Interviewer: The target is a VRR-NUC domain-containing protein: MSESKLQKKILDWLKENGCWVFKTVVCNRSGIPDVIGCTPKGRLFGIEVKYGSNKASQLQEYNLREIAKRGGIAILAYDLETVKKEISNE

The starting antibody Fv, numbered sequentially along each chain, is: VH: EVQLVESGGGLVQPGGSLRLSCVASGFTSDDADYNWVRQAPGKGLEWLSYINDLIGVIYYADSVKGRFTISRDNAKNSMYLQMNSLRAEDTAVYYCVRIDPPDFGDPDSVMEASWGQGTLVTVSS VL: DIVMTQSPLSLPVTPGEPASISCRSSQSLLADGNNELDWYLQKPGQSPQLLIYLASNRASGVPDRFSGSGSGTDFTLKISRVEAEDVGVYYCMQSRNPPTFGQGTRLEIK

In silico complex, binder last:
Amino acid sequence: MSESKLQKKILDWLKENGCWVFKTVVCNRSGIPDVIGCTPKGRLFGIEVKYGSNKASQLQEYNLREIAKRGGIAILAYDLETVKKEISNE
Amino acid sequence: EVQLVESGGGLVQPGGSLRLSCVASGFTSDDADYNWVRQAPGKGLEWLSYINDLIGVIYYADSVKGRFTISRDNAKNSMYLQMNSLRAEDTAVYYCVRIDPPDFGDPDSVMEASWGQGTLVTVSS
Amino acid sequence: DIVMTQSPLSLPVTPGEPASISCRSSQSLLADGNNELDWYLQKPGQSPQLLIYLASNRASGVPDRFSGSGSGTDFTLKISRVEAEDVGVYYCMQSRNPPTFGQGTRLEIK
């Protein structure tokens, strides 16, 4: 399992469950979550995907916190189950 | 002037359990990282665990993973460290540490770090 | 884990003279444009206090005589003019992965 394979599983699940979602590639800001989208109810989410013991950078954590502060769904995901739980509880 | 007060330290036998508490006051933001750091007598600092409830993040050092559990009670402005299966090498002063991260969108923002006075845990027969 | 190595481990300094402490990491600490390296001071009988974060930023209330520099794996803390109140043990800490501290540098007045 790799971070990119986990990310693809997450993207696929989100699309299958009614989310508008995309993978970030190049942004004018650093540390933007790997996956950005909206739930069917219109809530913004940002998902930082990590594998193993890799920690999010401080800038990645900052961007997640900024989403959470504004009522969005901010997820640091080491597996698909965390994403399923957080998105389903929205 | 953030203040942190640790409690719950004491003498415990190997294999025993202990729960440390940290009560925080004087802060203006709920967006903070809480950490436990320990220092064995005459030794350096060892980071143990980190929690941020706003983004649901918890990390542990390998030396304590599976034995220690960090948690928070935001209503009581408290952080806890549940320590199980204690060993002699866990003897140390345990510090509660609150990190207020910088706002990266504000060039005048700075990181703040607040440390408690520490609570002694002694693991001995 | 990322291993943090400090040098020197003991640093006797004459008051008013500069001091320099080196910290090397076993892996790069650069993440999204920031070096995730902090410096702490533990004065005798006290809890540690933050001096420098993200390699080069002074924490609140830290005097201008303290400065941090470096990038990647090599970092330096400098004190331009050591004062008696600067006595203590200096630690670098990385936060790129699960945080780890260096072994400490004891600064003493000689």
């Amino acid at each position: 399992m790799s971070e990119s394979k986990l990310q693809k599983k997450i993207l696929d699940w989100l699309k299958e469950n009614g989310c508008w979602v995309f993978k970030t590639v190049v942004c004018n800001r650093s540390g933007i979550p790997d996956v950005i989208g909206c739930t069917p109810k219109g809530r913004l989410f940002g998902i930082e995907v990590k594998y193993g013991s890799n920690k999010a950078s401080q800038l990645q954590e900052y961007n997640l916190r900024e989403i959470a502060k504004r009522g969005g769904i901010a997820i640091l995901a080491y597996d698909l189950e965390t994403v399923k739980k957080e998105i389903s509880n929205e | 002037e953030v203040q942190l007060v640790e409690s719950g330290g004491g003498l415990v036998q190997p294999g025993g359990s202990l729960r440390l508490s940290c009560v925080a006051s004087g802060f203006t933001s709920d967006d903070a990282d809480y950490n436990w750091v320990r220092q064995a007598p005459g030794k350096g600092l060892e980071w143990l665990s980190y929690i941020n409830d706003l983004i649901g993040v918890i990390y542990y050092a390998d030396s304590v993973k599976g034995r220690f559990t960090i948690s928070r009670d935001n209503a009581k402005n408290s952080m806890y460290l549940q320590m199980n299966s204690l060993r002699a090498e866990d003897t140390a002063v345990y510090y509660c540490v609150r990190i207020d991260p910088p706002d990266f969108g504000d060039p005048d923002s700075v990181m703040e770090a607040s440390w408690g006075q520490g609570t002694l845990v002694t693991v001995s027969s | 884990d990322i291993v943090m190595t400090q040098s020197p481990l003991s640093l006797p300094v004459t008051p008013g003279e500069p001091a320099s402490i080196s910290c090397r990491s076993s892996q790069s600490l650069l993440a999204d444009g920031n070096n995730e390296l902090d410096w702490y001071l533990q004065k005798p009988g006290q809890s540690p206090q933050l001096l420098i974060y993200l390699a080069s930023n002074r924490a609140s209330g830290v005097p201008d005589r303290f400065s941090g520099s470096g990038s990647g794996t090599d970092f330096t803390l400098k004190i331009s003019r050591v004062e008696a109140e600067d006595v203590g043990v200096y630690y670098c800490m990385q936060s790129r992965n699960p945080p780890t501290f260096g072994q400490g540098t004891r600064l003493e007045i000689k």

Designer: Nothing here is measured in a lab; every structure and every effect is a computed prediction.

Interviewer: Does VL D32T strengthen or weaken the complex?

Designer: It is predicted to weaken it. VL Asp32, in CDR-L1, hydrogen-bonds to target Ser57 and Gln60 and rests against Leu59. Threonine keeps the Ser57 bond but only leans on target Gly31 and Gln60, so the missing Gln60 bond may be the cost.

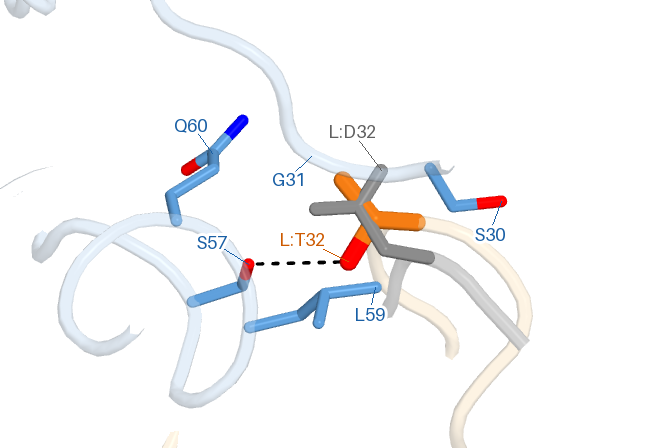
VL D32T near target Ser57, Leu59 and Gln60, with the old side chain gray, the new one orange and target residues blue. These views use one predicted model apiece and draw its polar contacts as dashes; the discussion ignores those that don't recur across predictions.

Interviewer: True or false: VL E36D and its parent, the best design so far, bind about equally.

Designer: False; predicted binding is worse. Both acids touch target Ser57 and Gln58 and bond to the Gln58 backbone. The shorter one may shift its surroundings: VL Asp32 leaves target Leu59, and VL Arg96, though gaining a hydrogen bond, approaches the like-charged target Lys50.

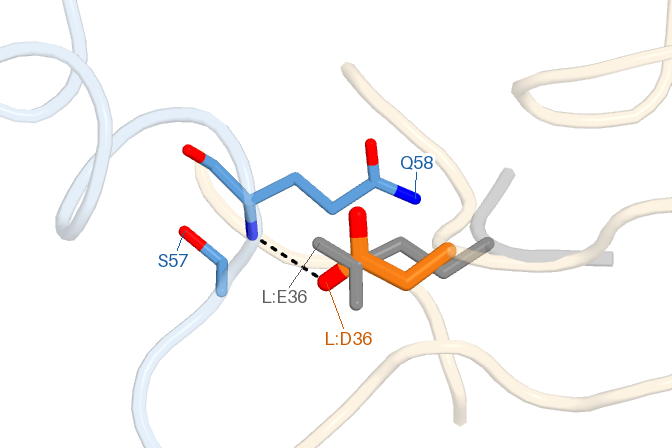
VL E36D beside target Ser57 and Gln58.

Interviewer: Consider VL A31S. Does it raise, lower or preserve binding?

Designer: It lowers predicted binding. Either residue only grazes target Ser57, and VL Leu54 gains contact with target Gln58, so the contacts don't explain the drop.

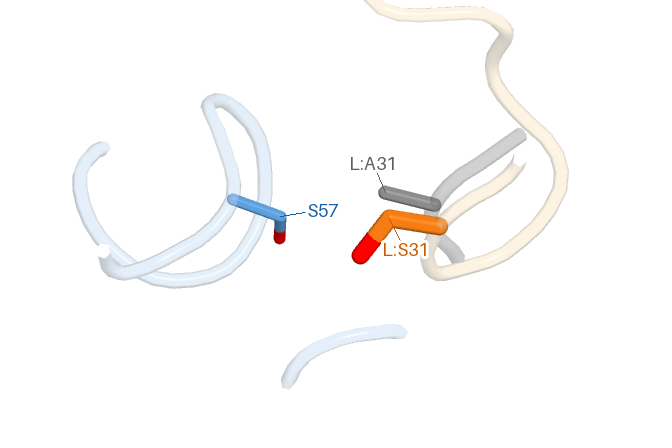
VL A31S beside target Ser57.

Interviewer: Is VH L54I with VL N34L bad news?

Designer: It's neutral in the prediction, so the parent stays. VH Leu54, in CDR-H2, lies against target Arg65, Ala68 and Lys69, while isoleucine reaches only Arg65. VL Leu34 turns a glancing contact with target Leu59 into hydrophobic packing. The mutations may offset each other, or both may matter little.

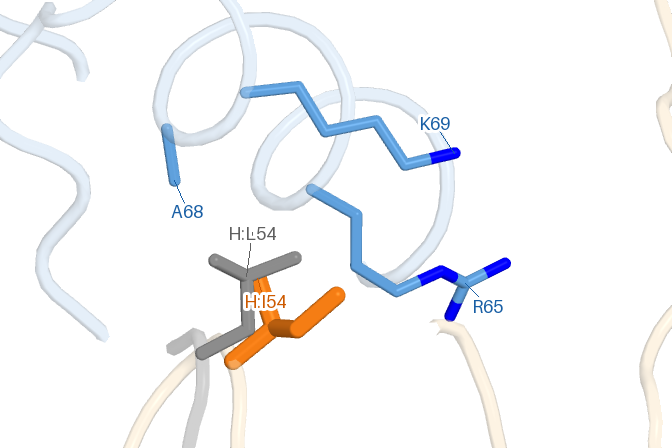
VH L54I with target Arg65, Ala68 and Lys69.

Interviewer: Do VH F104V and VL S95Q together strengthen or weaken the complex?

Designer: They weaken the modelled complex greatly. In the parent, VH Phe104 of CDR-H3 covers target Gln58, Leu59 and Tyr62, and VL Ser95 of CDR-L3 hydrogen-bonds to that same Gln58. This candidate has no reliable placement, and neither mutation can be blamed alone.

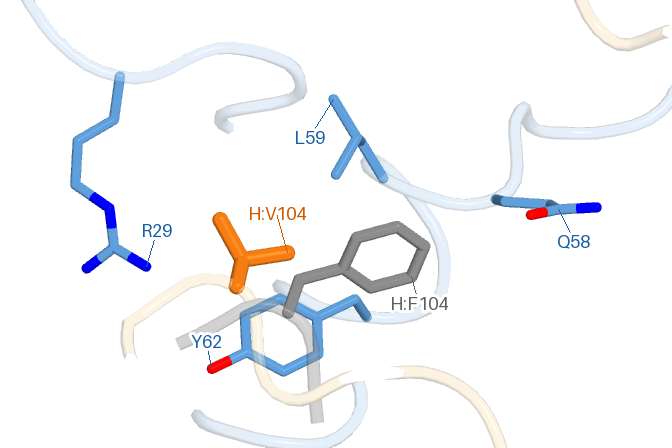
VH F104V with target Gln58, Leu59 and Tyr62.

Interviewer: True or false: VL S95I binds about as well as the parent.

Designer: True, as predicted, and it isn't kept. Isoleucine trades the hydrogen bond to target Gln58 for packing against it, suggesting that the serine hydroxyl is dispensable.

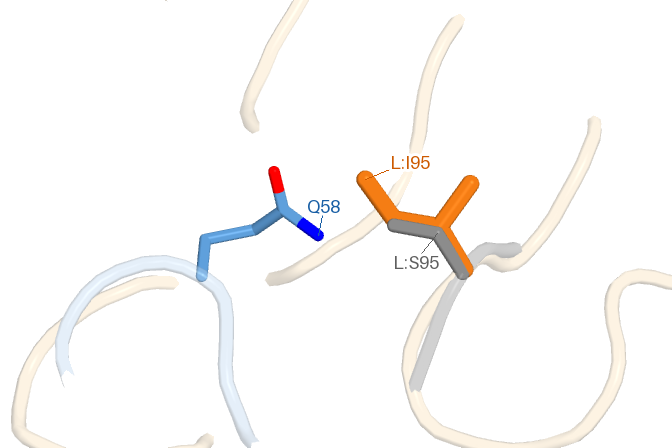
VL S95I beside target Gln58.

Interviewer: Consider VH F104P. What happens to binding?

Designer: It is expected to fall. Proline still meets target Leu59 and Tyr62 but misses Gln58. Hydrogen bonds also vanish between the VH Gly105 backbone and target Tyr62, VH Tyr59 and target Tyr78, and VL Asp32 and target Gln60. Proline probably distorts the loop, and a new salt bridge from VH Asp33 to target Arg65 doesn't compensate.

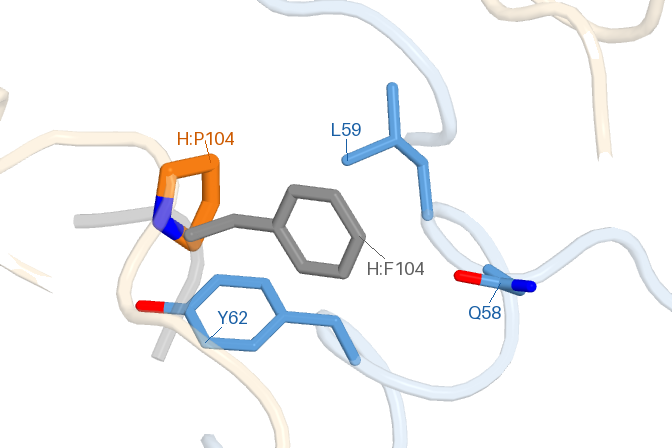
VH F104P with target Gln58, Leu59 and Tyr62.

Interviewer: Does VH D31E with VL S95R hurt?

Designer: Yes, computed binding suffers. VH Asp31, in CDR-H1, forms salt bridges with target Arg65 and Lys69. The longer glutamate keeps only the Lys69 bridge and nears target Glu66, which may repel it. VL Arg95 still bonds to target Gln58, but either mutation could be responsible.

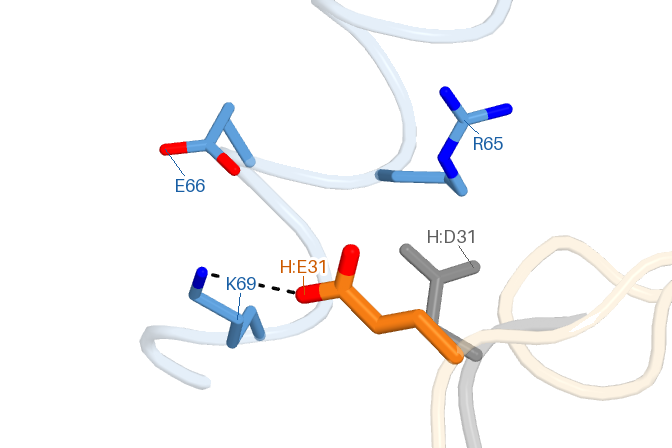
VH D31E with target Arg65, Glu66 and Lys69.

Interviewer: Does VH D103A strengthen or weaken the complex?

Designer: Neither, by prediction, so the parent stands. VH Asp103 hydrogen-bonds to target Tyr62, which alanine hardly reaches, and the VH Gly105 backbone bond to that tyrosine goes too. Those bonds appear to contribute little.

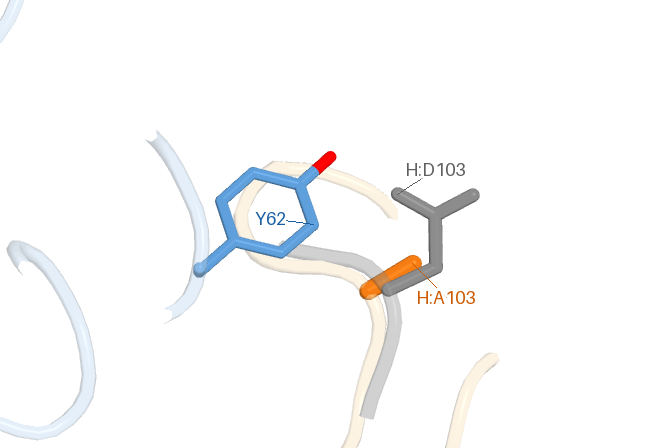
VH D103A beside target Tyr62.

Interviewer: True or false: VL D32G and the parent bind about equally.

Designer: False; predicted binding is far worse, with no dependable pose. Glycine removes the side chain that bonds to target Ser57 and Gln60, and may loosen the loop. Threonine kept part of that grip and cost less, which fits an anchoring role for the aspartate.

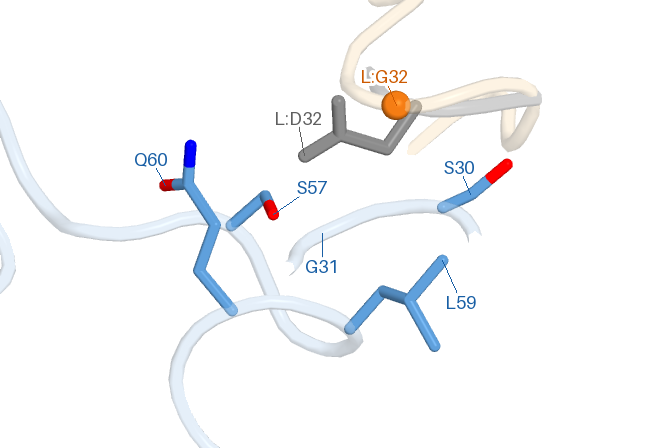
VL D32G with target Ser57, Leu59 and Gln60.

Interviewer: Consider VH F104S with VL E36V. Is binding raised, lowered or preserved?

Designer: Sharply lowered in the prediction, and the complex can't be placed with confidence. Serine lacks the ring that covers target Gln58, Leu59 and Tyr62, and valine's side chain cannot bond to the Gln58 backbone. Either loss could matter.

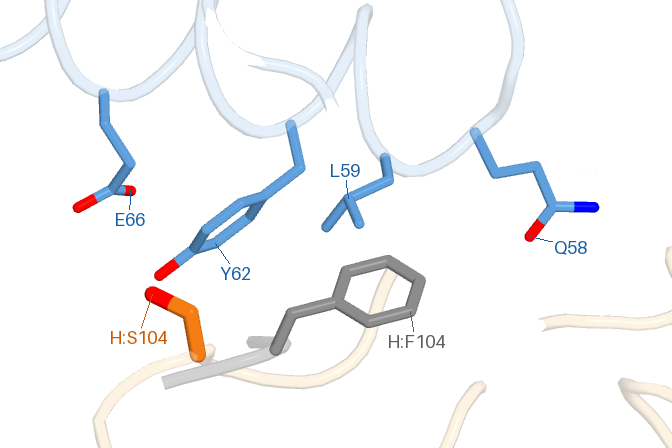
VH F104S, laid onto the parent's pose, with target Gln58, Leu59 and Tyr62.

Interviewer: Is VH I55F with VL P98L bad news?

Designer: No, predicted binding rises, and this candidate becomes the parent. VH Ile55 sits against target Glu61, Leu64 and Arg65. Phenylalanine exchanges Arg65 for target Leu76, spanning a hydrophobic patch between helix and strand that plausibly suits a large ring. VL Pro98 skims target Ser53, whereas leucine makes no lasting contact. The gain comes despite VH Asp31 losing its salt bridge to target Arg65, and can't be assigned to one mutation.

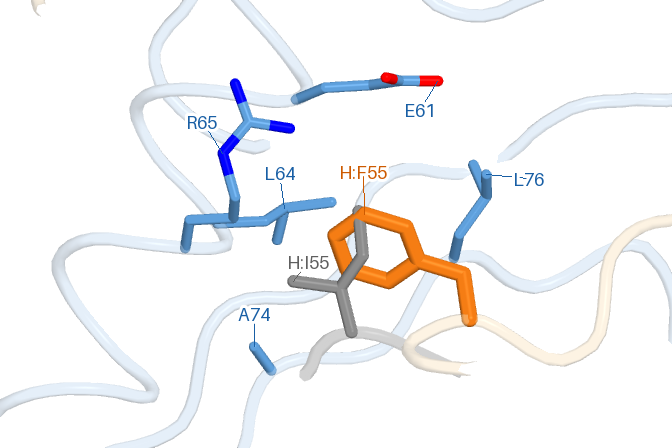
VH I55F with target Glu61, Leu64, Arg65 and Leu76.

Interviewer: Does VL P99N strengthen or weaken that complex?

Designer: It strengthens the modelled complex and is carried forward. Proline has no stable contact, while asparagine hydrogen-bonds to target Lys55. VH Tyr59 also settles against target Lys55 and Tyr78. Together these seem to outweigh the hydrogen bonds lost by VH Asp103 and VL Ser95.

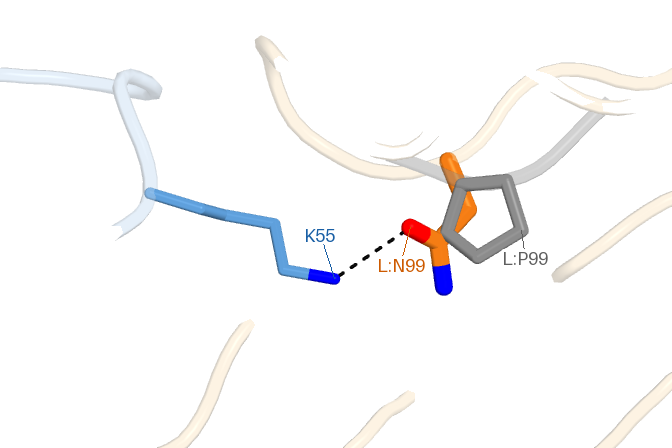
VL P99N beside target Lys55.

Interviewer: True or false: VH D31Y with VL E36I binds about as well as this parent.

Designer: False; it is predicted to bind far worse. VH Tyr31 touches target Arg65 as the aspartate does. VL Ile36, however, loses the bond to the target Gln58 backbone and only brushes target Ser57, which also loses its bond to VL Asp32. That points toward the VL mutation without isolating it.

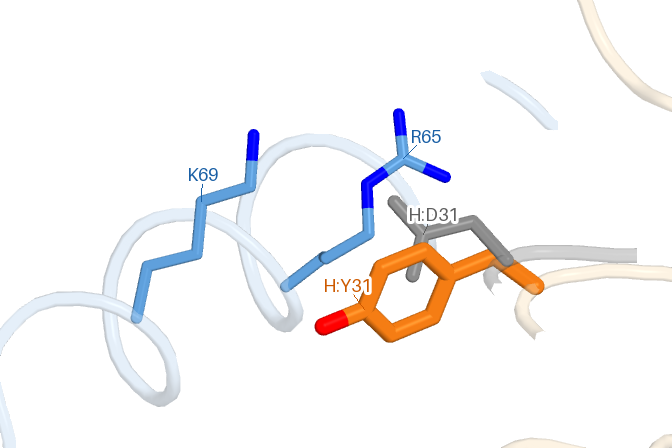
VH D31Y with target Arg65 and Lys69.

Interviewer: Consider VH Y59H. Does it raise, lower or preserve binding?

Designer: It raises predicted binding and is kept. Like tyrosine, histidine both contacts and hydrogen-bonds to target Tyr78. It gives up target Lys55, which VH Tyr50 now meets, so the smaller ring may let its neighbours fit better.

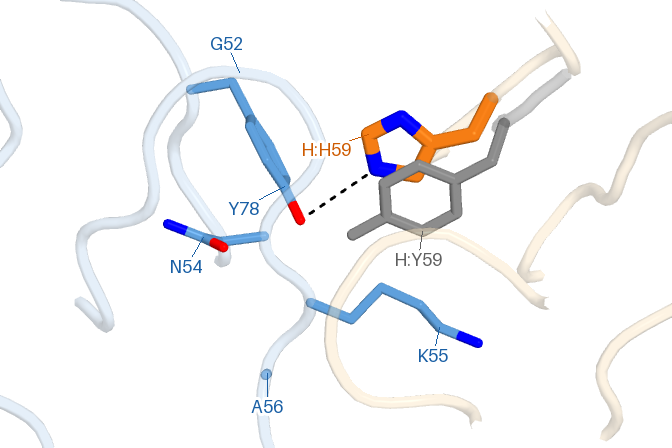
VH Y59H with target Lys55 and Tyr78.

Interviewer: Which design is best overall?

Designer: The one carrying VH I55F and Y59H with VL P98L and P99N, predicted to bind far better than the start and with a confident interface: VH: EVQLVESGGGLVQPGGSLRLSCVASGFTSDDADYNWVRQAPGKGLEWLSYINDLFGVIHYADSVKGRFTISRDNAKNSMYLQMNSLRAEDTAVYYCVRIDPPDFGDPDSVMEASWGQGTLVTVSS VL: DIVMTQSPLSLPVTPGEPASISCRSSQSLLADGNNELDWYLQKPGQSPQLLIYLASNRASGVPDRFSGSGSGTDFTLKISRVEAEDVGVYYCMQSRNLNTFGQGTRLEIK

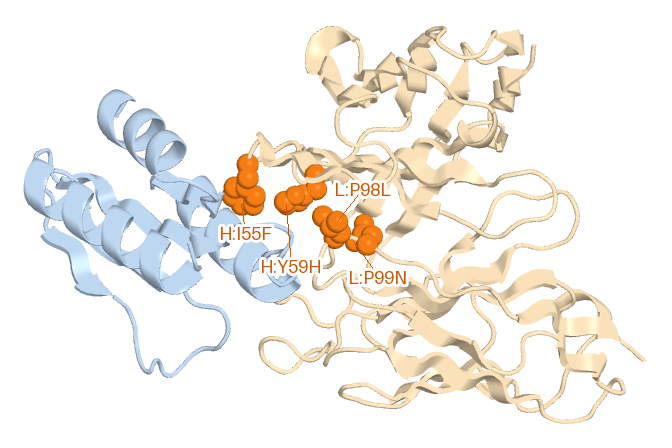
The whole final complex, with the target pale blue, the binder pale orange and side chains that differ from the start as orange spheres.

Interviewer: So what does this target want from a binder?

Designer: The predictions favor polar anchors where the target's helix begins: VL Asp32 for target Ser57 and Gln60, and a full-length glutamate at VL 36 for the target Gln58 backbone. They favor a broad aromatic side chain at VH 104, over target Gln58, Leu59 and Tyr62. Further out, they favor histidine at VH 59 for target Tyr78, asparagine at VL 99 for target Lys55, and phenylalanine at VH 55 for target Leu64 and Leu76, though that ring is only seen together with VL Leu98.

VH 103 tolerates alanine and VL 95 isoleucine, so not every hydrogen bond seems essential. The predictions argue against replacing VL Asp32, shortening VL Glu36 or removing the VH Phe104 ring, and probably against a hydrophobic side chain at VL 36.